User: The target is a VOC family protein from Alphaproteobacteria.

Target sequence: MADHGTFHWNELSTTDVEGAKAFYSEVVGWSYDEMPNMSGGTYWIAKSGDAMAGGLMDMPEAAPAGTPPHWMSYLAIDDVDSAIAKVPGLGGTVLVEAFDIPNIGRMAVIQDPQGAVISLMTPAAQG

Starting minibinder: KKKKSSDDEKKEKKALIYFILQNIFAFAMMMFMMDSGSEDSDEEAEEFFKYMEEIMKKILEKL

Backbone model:
Amino acid sequence: MADHGTFHWNELSTTDVEGAKAFYSEVVGWSYDEMPNMSGGTYWIAKSGDAMAGGLMDMPEAAPAGTPPHWMSYLAIDDVDSAIAKVPGLGGTVLVEAFDIPNIGRMAVIQDPQGAVISLMTPAAQG
Amino acid sequence: KKKKSSDDEKKEKKALIYFILQNIFAFAMMMFMMDSGSEDSDEEAEEFFKYMEEIMKKILEKL
């Protein structure tokens, strides 16, 4: 069972990933493992001890000019289709309808009524 | 009062969604790479990357 309603992952998109790594290393005590990022640049896994804490990456080139550095959050949801069906009636917006990523999960993107964007994910079945 | 056309609003929404999908793509690639390990990863990663680009194109075409 996925941990419904909990943050599954958080990742930083930033204009200076090396500066961010140094900053959070000092502030939080993170260390980092490097991963390839086929979109360009490097994806860094932040770790608190042995625990994975989140991802850090350079802002994608496709980002609109002036996009500020930001964290993207991914919430684990048992049934993303049922969750997003509620969104318009509650004053939110479904920015990206649910879609499957094989072996990873079913994803959607929503915006709350105040404008905050967050990703929802039903992780792929284990086993 | 400036009023954006519906075409301008669609382009802005499409750019935002494309950017969000780029973030999701990086997340998905990270999960794929962690799941598959380092063996054979270059070829499998390229196939996964191409598949994700196809998904992204299909989503953007619906907008």

Expert: Every structure and binding outcome here is computed, not measured.

User: The first design changes the binder's I to L at position 24, in helix 1, and I to V at position 59, in helix 2. I24 touches target Y74 and makes a backbone hydrogen bond to it; I59 touches target V96 and F99. Will the binder engage the target more strongly?

Expert: No, less strongly, by prediction. No reliable pose emerges, so contacts cannot explain why such conservative mutations fare poorly. The starting binder remains the reference, the best design so far, on which new mutations are made.

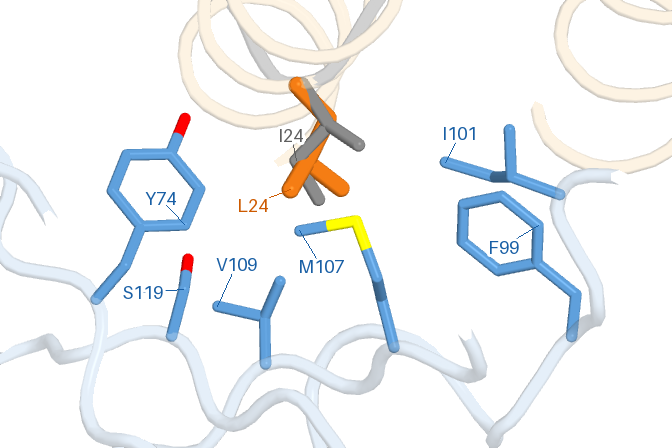
I to L at position 24 near target Y74, F99 and M107, with the old side chain gray, the new one orange and target residues blue. Only one of the repeated predictions is pictured each time, with dashes for its possible hydrogen bonds; the text follows the consensus of the predictions, so the two can differ.

User: In helix 1, L21 rests on target F99 and M29 grazes target M38. Do L to K at position 21 and M to R at position 29 render the binder less effective?

Expert: Yes, it is predicted to be less effective, and its placement is uncertain. A charge beside target F99 may be costly, though either mutation could be responsible. The reference stays.

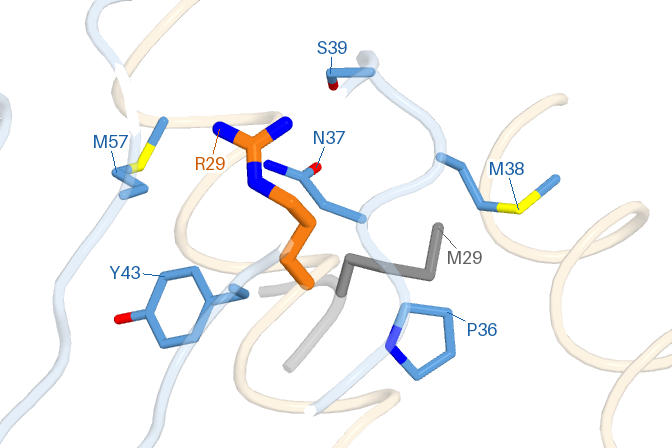
M to R at position 29, overlaid on the reference pose near target M38 and Y43.

User: Helix 1's F27 sits against target W9, Y74, M107 and M121, and its M34 against target M35 and M52. Are F to R at position 27 and M to N at position 34 enhancing, neutral or detrimental for affinity?

Expert: Detrimental, as modelled, with no dependable pose. Polar side chains probably suit these aromatic and methionine surfaces poorly. Neither is kept.

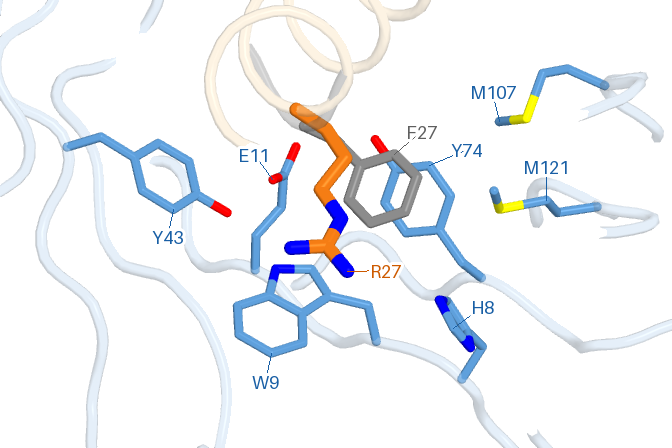
F to R at position 27 among target W9, Y74, M107 and M121.

User: Will I to V at position 17 and M to K at position 34 strengthen engagement? In helix 1, I17 touches target L95 and V96, and M34 touches target M35 and M52.

Expert: No, predicted binding is about as strong. V17 retains only target V96, and K34 only target M52, perhaps through lysine's hydrocarbon stem. The lost contacts appear dispensable, but the reference is unchanged.

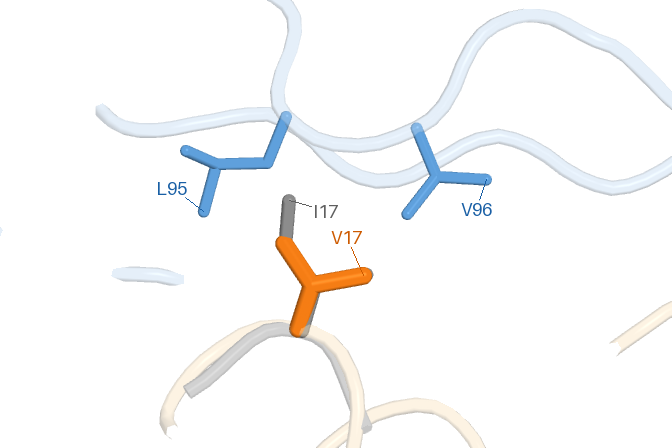
I to V at position 17 beside target L95 and V96.

User: Does F to Y at positions 27 and 32 make the binder less effective? F27 meets target W9, Y74, M107 and M121, while F32, also in helix 1, only brushes target I104.

Expert: No, it is computed to be about equally effective. Y27 keeps those partners and adds packing and a hydrogen bond with target H8; Y32 still brushes target I104. Binder I17 and I24 lose their packing against target V96 and Y74, respectively, possibly offsetting the gain. The reference stands.

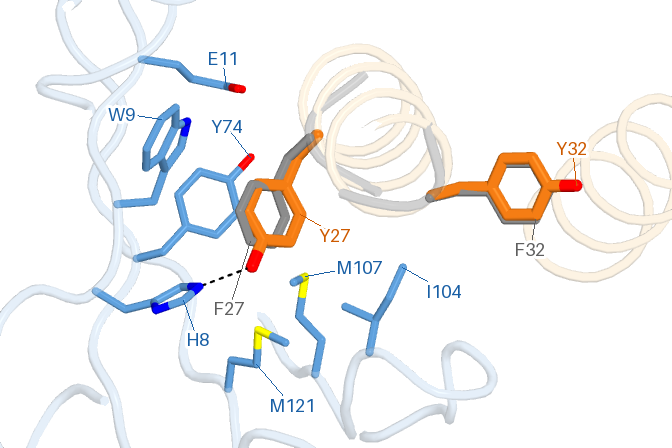
F to Y at positions 27 and 32 near target H8, W9, Y74 and I104.

User: How would you classify I to V at position 17 with F to Q at position 27? I17 contacts target L95 and V96, and F27 the patch around target W9 and Y74.

Expert: Detrimental to predicted affinity, so both are dropped. The pose is unresolved, but V17 is tolerated in an earlier design, which points to Q27. Position 27 seems to need an aromatic ring.

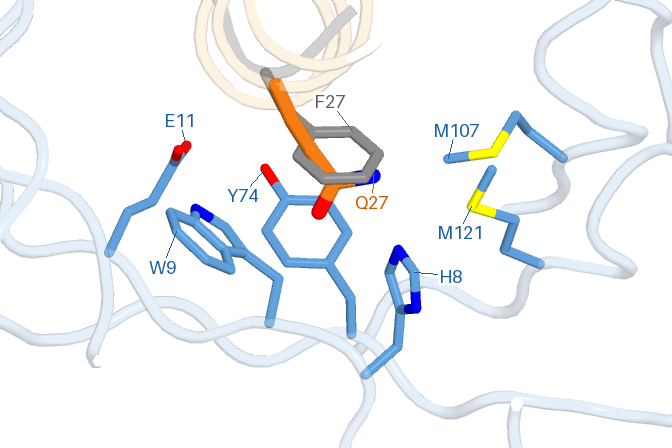
F to Q at position 27 among target W9, Y74 and M121.

User: Helix 1's F19 lies against target M59, P60, A63, P64, T67 and H70, and its L21 against target F99. Will F to W at position 19 and L to F at position 21 tighten binding?

Expert: No, weaker binding is expected, and no trustworthy pose results. One or both larger side chains may crowd the interface. The reference holds.

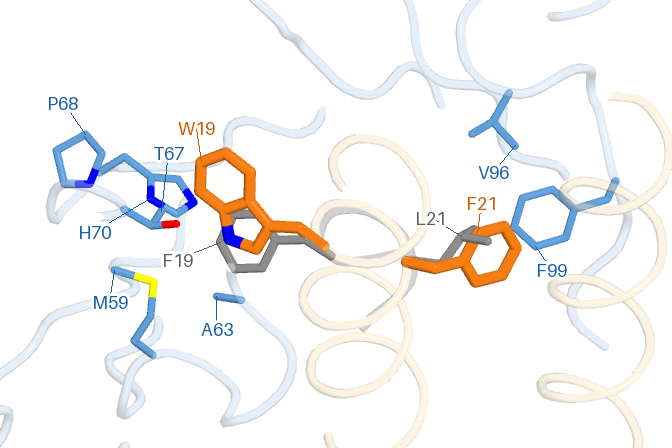
F to W at position 19 and L to F at position 21 near target M59, H70 and F99.

User: Early in helix 1, A15 skims target P64 and L16 skims target L95. Do A to P at position 15 and L to V at position 16 make binding less effective?

Expert: No, about equally effective in the prediction. P15 settles against target P64, which V16 just reaches, while binder F19 loses target M59. These peripheral positions seem tolerant, but neither mutation is adopted.

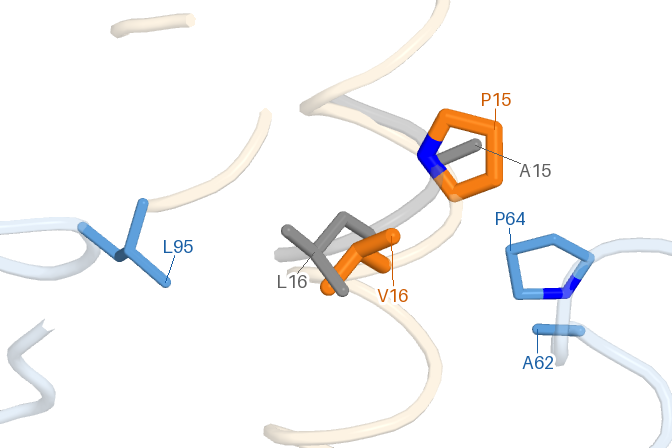
A to P at position 15 and L to V at position 16 near target A62, P64 and L95.

User: Classify N to E at position 23 with F to D at position 49. N23, in helix 1, hydrogen-bonds to target S13 and, through its backbone, target Y74. F49, in helix 2, touches target M38.

Expert: Enhancing, by prediction, and this becomes the reference. E23 hydrogen-bonds to target S13 and H70 and lies against target P60 and H70. D49 trades its packing for a hydrogen bond to target S39. Both carboxylates plausibly benefit from nearby donors, though their contributions cannot be separated.

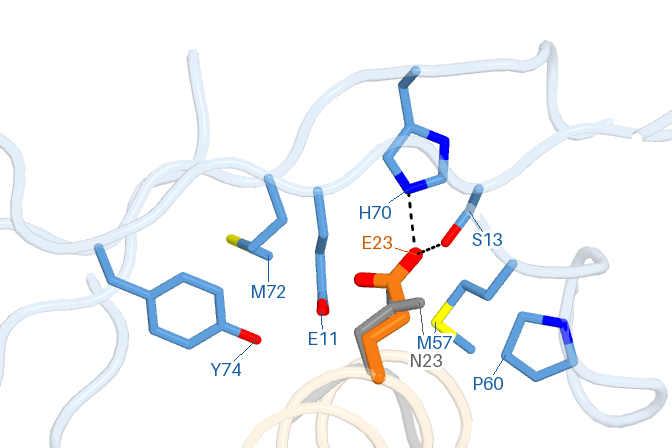
N to E at position 23 near target S13, P60 and H70.

User: Next come L to M at position 16, Q to L at position 22, I to L at position 24 and I to E at position 59. The first three old residues touch target L95, P60 and Y74, respectively; I59 touches target V96 and F99. Will engagement be stronger?

Expert: No, it is modelled as weaker, so none is kept. M16 retains target L95, L24 adds target F99, M107 and V109, and binder Y51 hydrogen-bonds to target D100's backbone. However, L22 only grazes target A62 and A63, and binder E59 and L21 both lose target F99. Those losses may outweigh the gains.

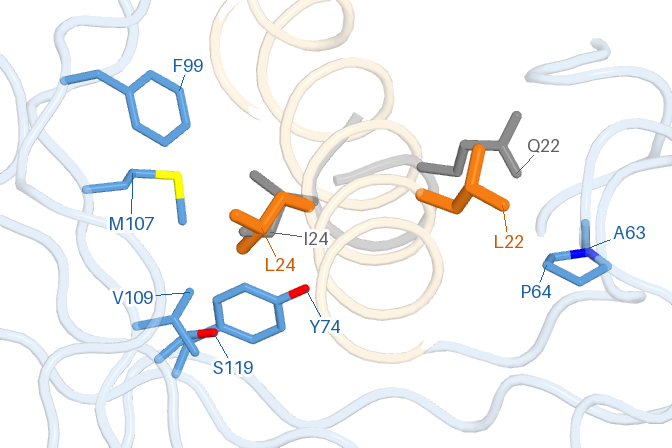
I to L at position 24 and Q to L at position 22 near target A63, Y74 and F99.

User: Do A to W at position 26 and M to L at position 30 render the binder less effective? In helix 1, A26 faces target Y43 and M57, and M30 faces target W9, M35, Y43 and I45.

Expert: Yes, less effective, as computed. W26 adds target M38, G40 and G41, and binder I24 and F27 also gain contacts, but L30 loses target Y43. Tryptophan may be too bulky, or leucine may fit poorly; extra contacts need not help. The reference stays.

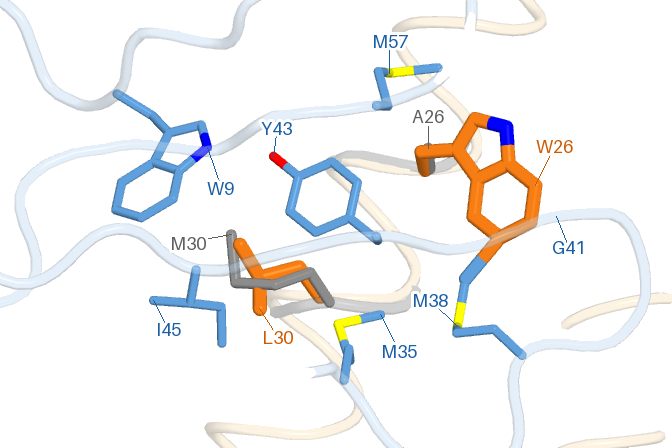
M to L at position 30 and A to W at position 26 near target W9, M38 and Y43.

User: Classify E to V at position 23, M to I at position 30, M to L at position 31 and I to H at position 55. E23 bonds to target S13 and H70, M30 occupies the patch around target Y43, M31 touches target I104, and helix 2's I55 touches target F99.

Expert: Strongly detrimental in the prediction, with no credible pose, so all are discarded. Valine cannot make glutamate's side-chain hydrogen bonds, a likely cost, though the other mutations may contribute.

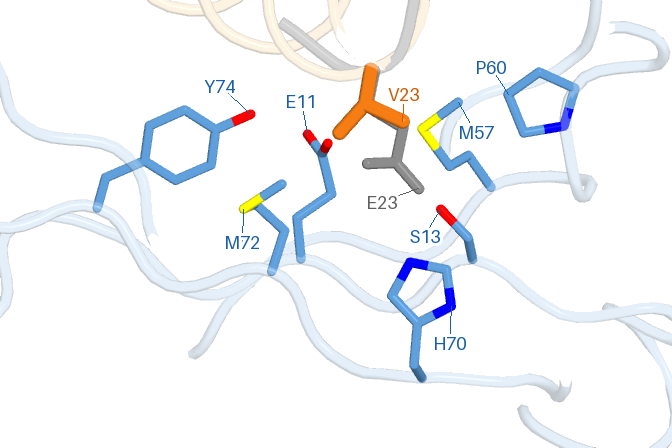
E to V at position 23 near target S13 and H70.

User: In helix 1, Y18 touches target A62 and M31 touches target I104. Will Y to K at position 18 and M to L at position 31 let the binder engage more strongly?

Expert: Yes, more strongly, as modelled, making this the reference. Both positions keep their partners. Binder Q22 gains a hydrogen bond to target E61's backbone, I24 reaches target M107, and F25 reaches target I101, while binder F27 and M52 lose target M107 and I101, respectively. A subtle repositioning may help, but the contacts single out neither mutation.

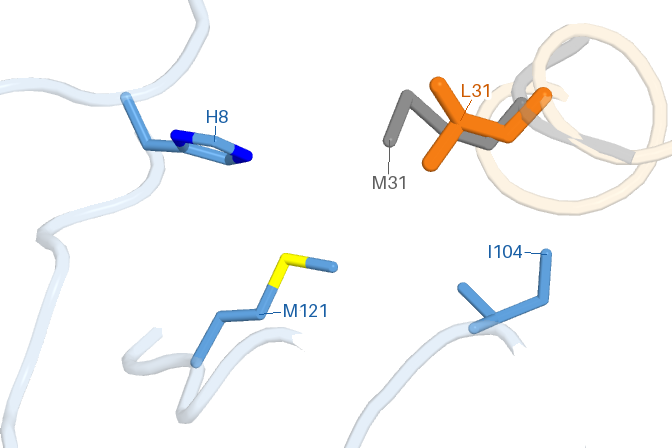
M to L at position 31 near target H8, I104 and M121.

User: Do L to D at position 21 and I to Y at position 24 reduce effectiveness? L21 leans on target F99, and I24 on target Y74 and M107.

Expert: Yes, predicted binding is far weaker, and the binder cannot be placed reliably. Burying a carboxylate against target F99, or forcing a large ring into position 24, could disrupt this hydrophobic region. The reference is retained.

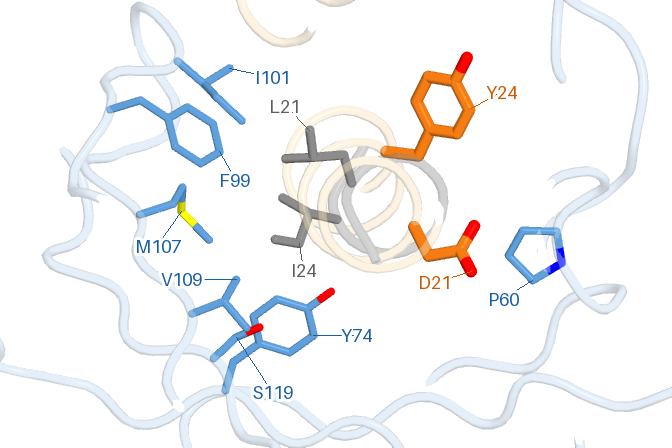
I to Y at position 24 and L to D at position 21, overlaid on the reference pose near target Y74, F99 and M107.

User: Classify A to Q at position 15, I to Y at position 20, M to F at position 30 and E to Q at position 46. A15 grazes target A62, I20 touches target M72 and V109, and M30 touches target W9, M35, Y43 and I45. E46, in helix 2, has no consistent partner.

Expert: Enhancing for computed affinity, and all four enter the reference. Q15 hydrogen-bonds to target A62's backbone and meets target P64. Both rings keep the old partners, Y20 adding target L95, V96 and V117, and F30 adding target M52. Q46 hardly reaches target M38, and binder I59 loses target V96. Fuller hydrophobic coverage and the new bond plausibly help, though no mutation is isolated.

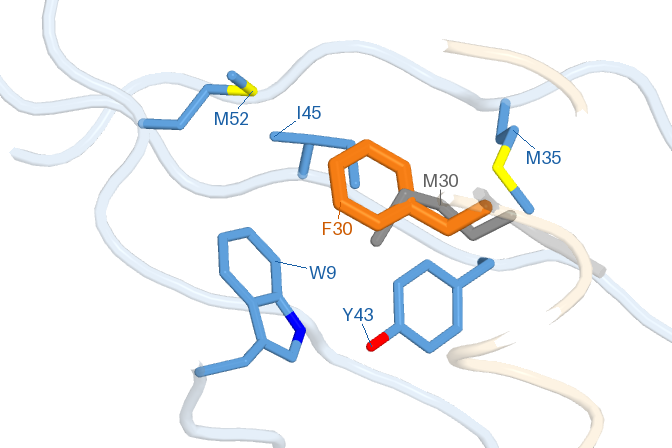
M to F at position 30 among target W9, M35, Y43, I45 and M52.

User: Will I to L at position 24 and I to T at position 55 strengthen engagement? I24 contacts target Y74, F99 and M107; I55 contacts target F99 and I101.

Expert: No, weaker engagement is predicted, so neither is kept. L24 loses target Y74, binder T55 and F25 lose target I101, and Y20 loses target V96. That thinner packing apparently outweighs binder Y51 bonding to target D100's backbone, binder M52 regaining target I101, and E23 escaping the like charge of target E11.

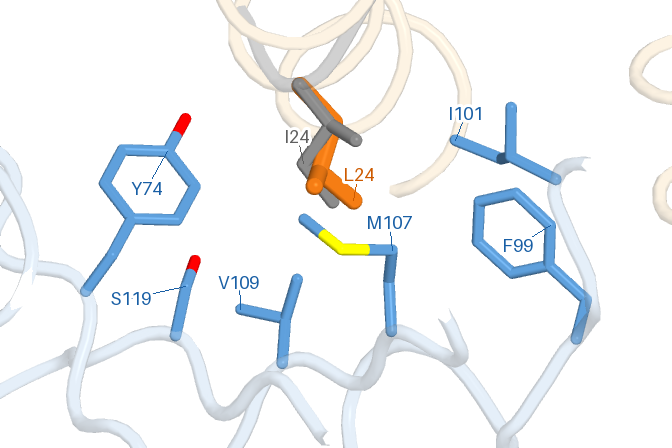
I to L at position 24 near target Y74, F99 and M107.

User: Which design is best overall, and what does this target want?

Expert: The last reference, predicted to bind far better than the start, carries Q15, K18, Y20, E23, F30, L31, Q46 and D49, and its modelled interface is confident.

Final sequence: KKKKSSDDEKKEKKQLIKFYLQEIFAFAMFLFMMDSGSEDSDEEAQEFDKYMEEIMKKILEKL

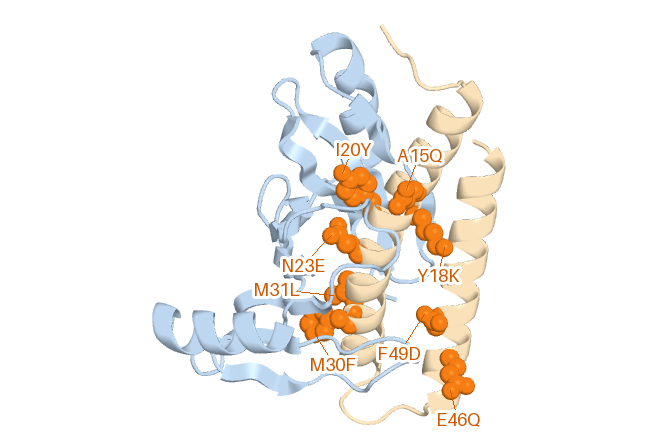
The final complex, with the target pale blue, the binder pale orange and side chains that differ from the start as orange spheres.

The predictions favor a largely hydrophobic helix 1 carrying the interface, with aromatic rings at binder positions 19, 20, 27 and 30. These cover, respectively, the target's P60 to P64 loop and its patches around M72 and V109, W9 and Y74, and M35 and Y43. Aliphatic binder residues L21 and I24, with I55 and I59 from helix 2, surround target F99. Polar groups are favored where they find partners: E23 with target S13 and H70, and Q15 and Q22 with the target backbone at E61 and A62.

The predictions disfavor losing the ring at binder position 27, charge at 21, valine at 23, tryptophan at 19 or 26, and polar residues at 55 or 59. Every design replacing I24 also fares worse, even with leucine. Because mutations always come in groups, each of these preferences remains an inference.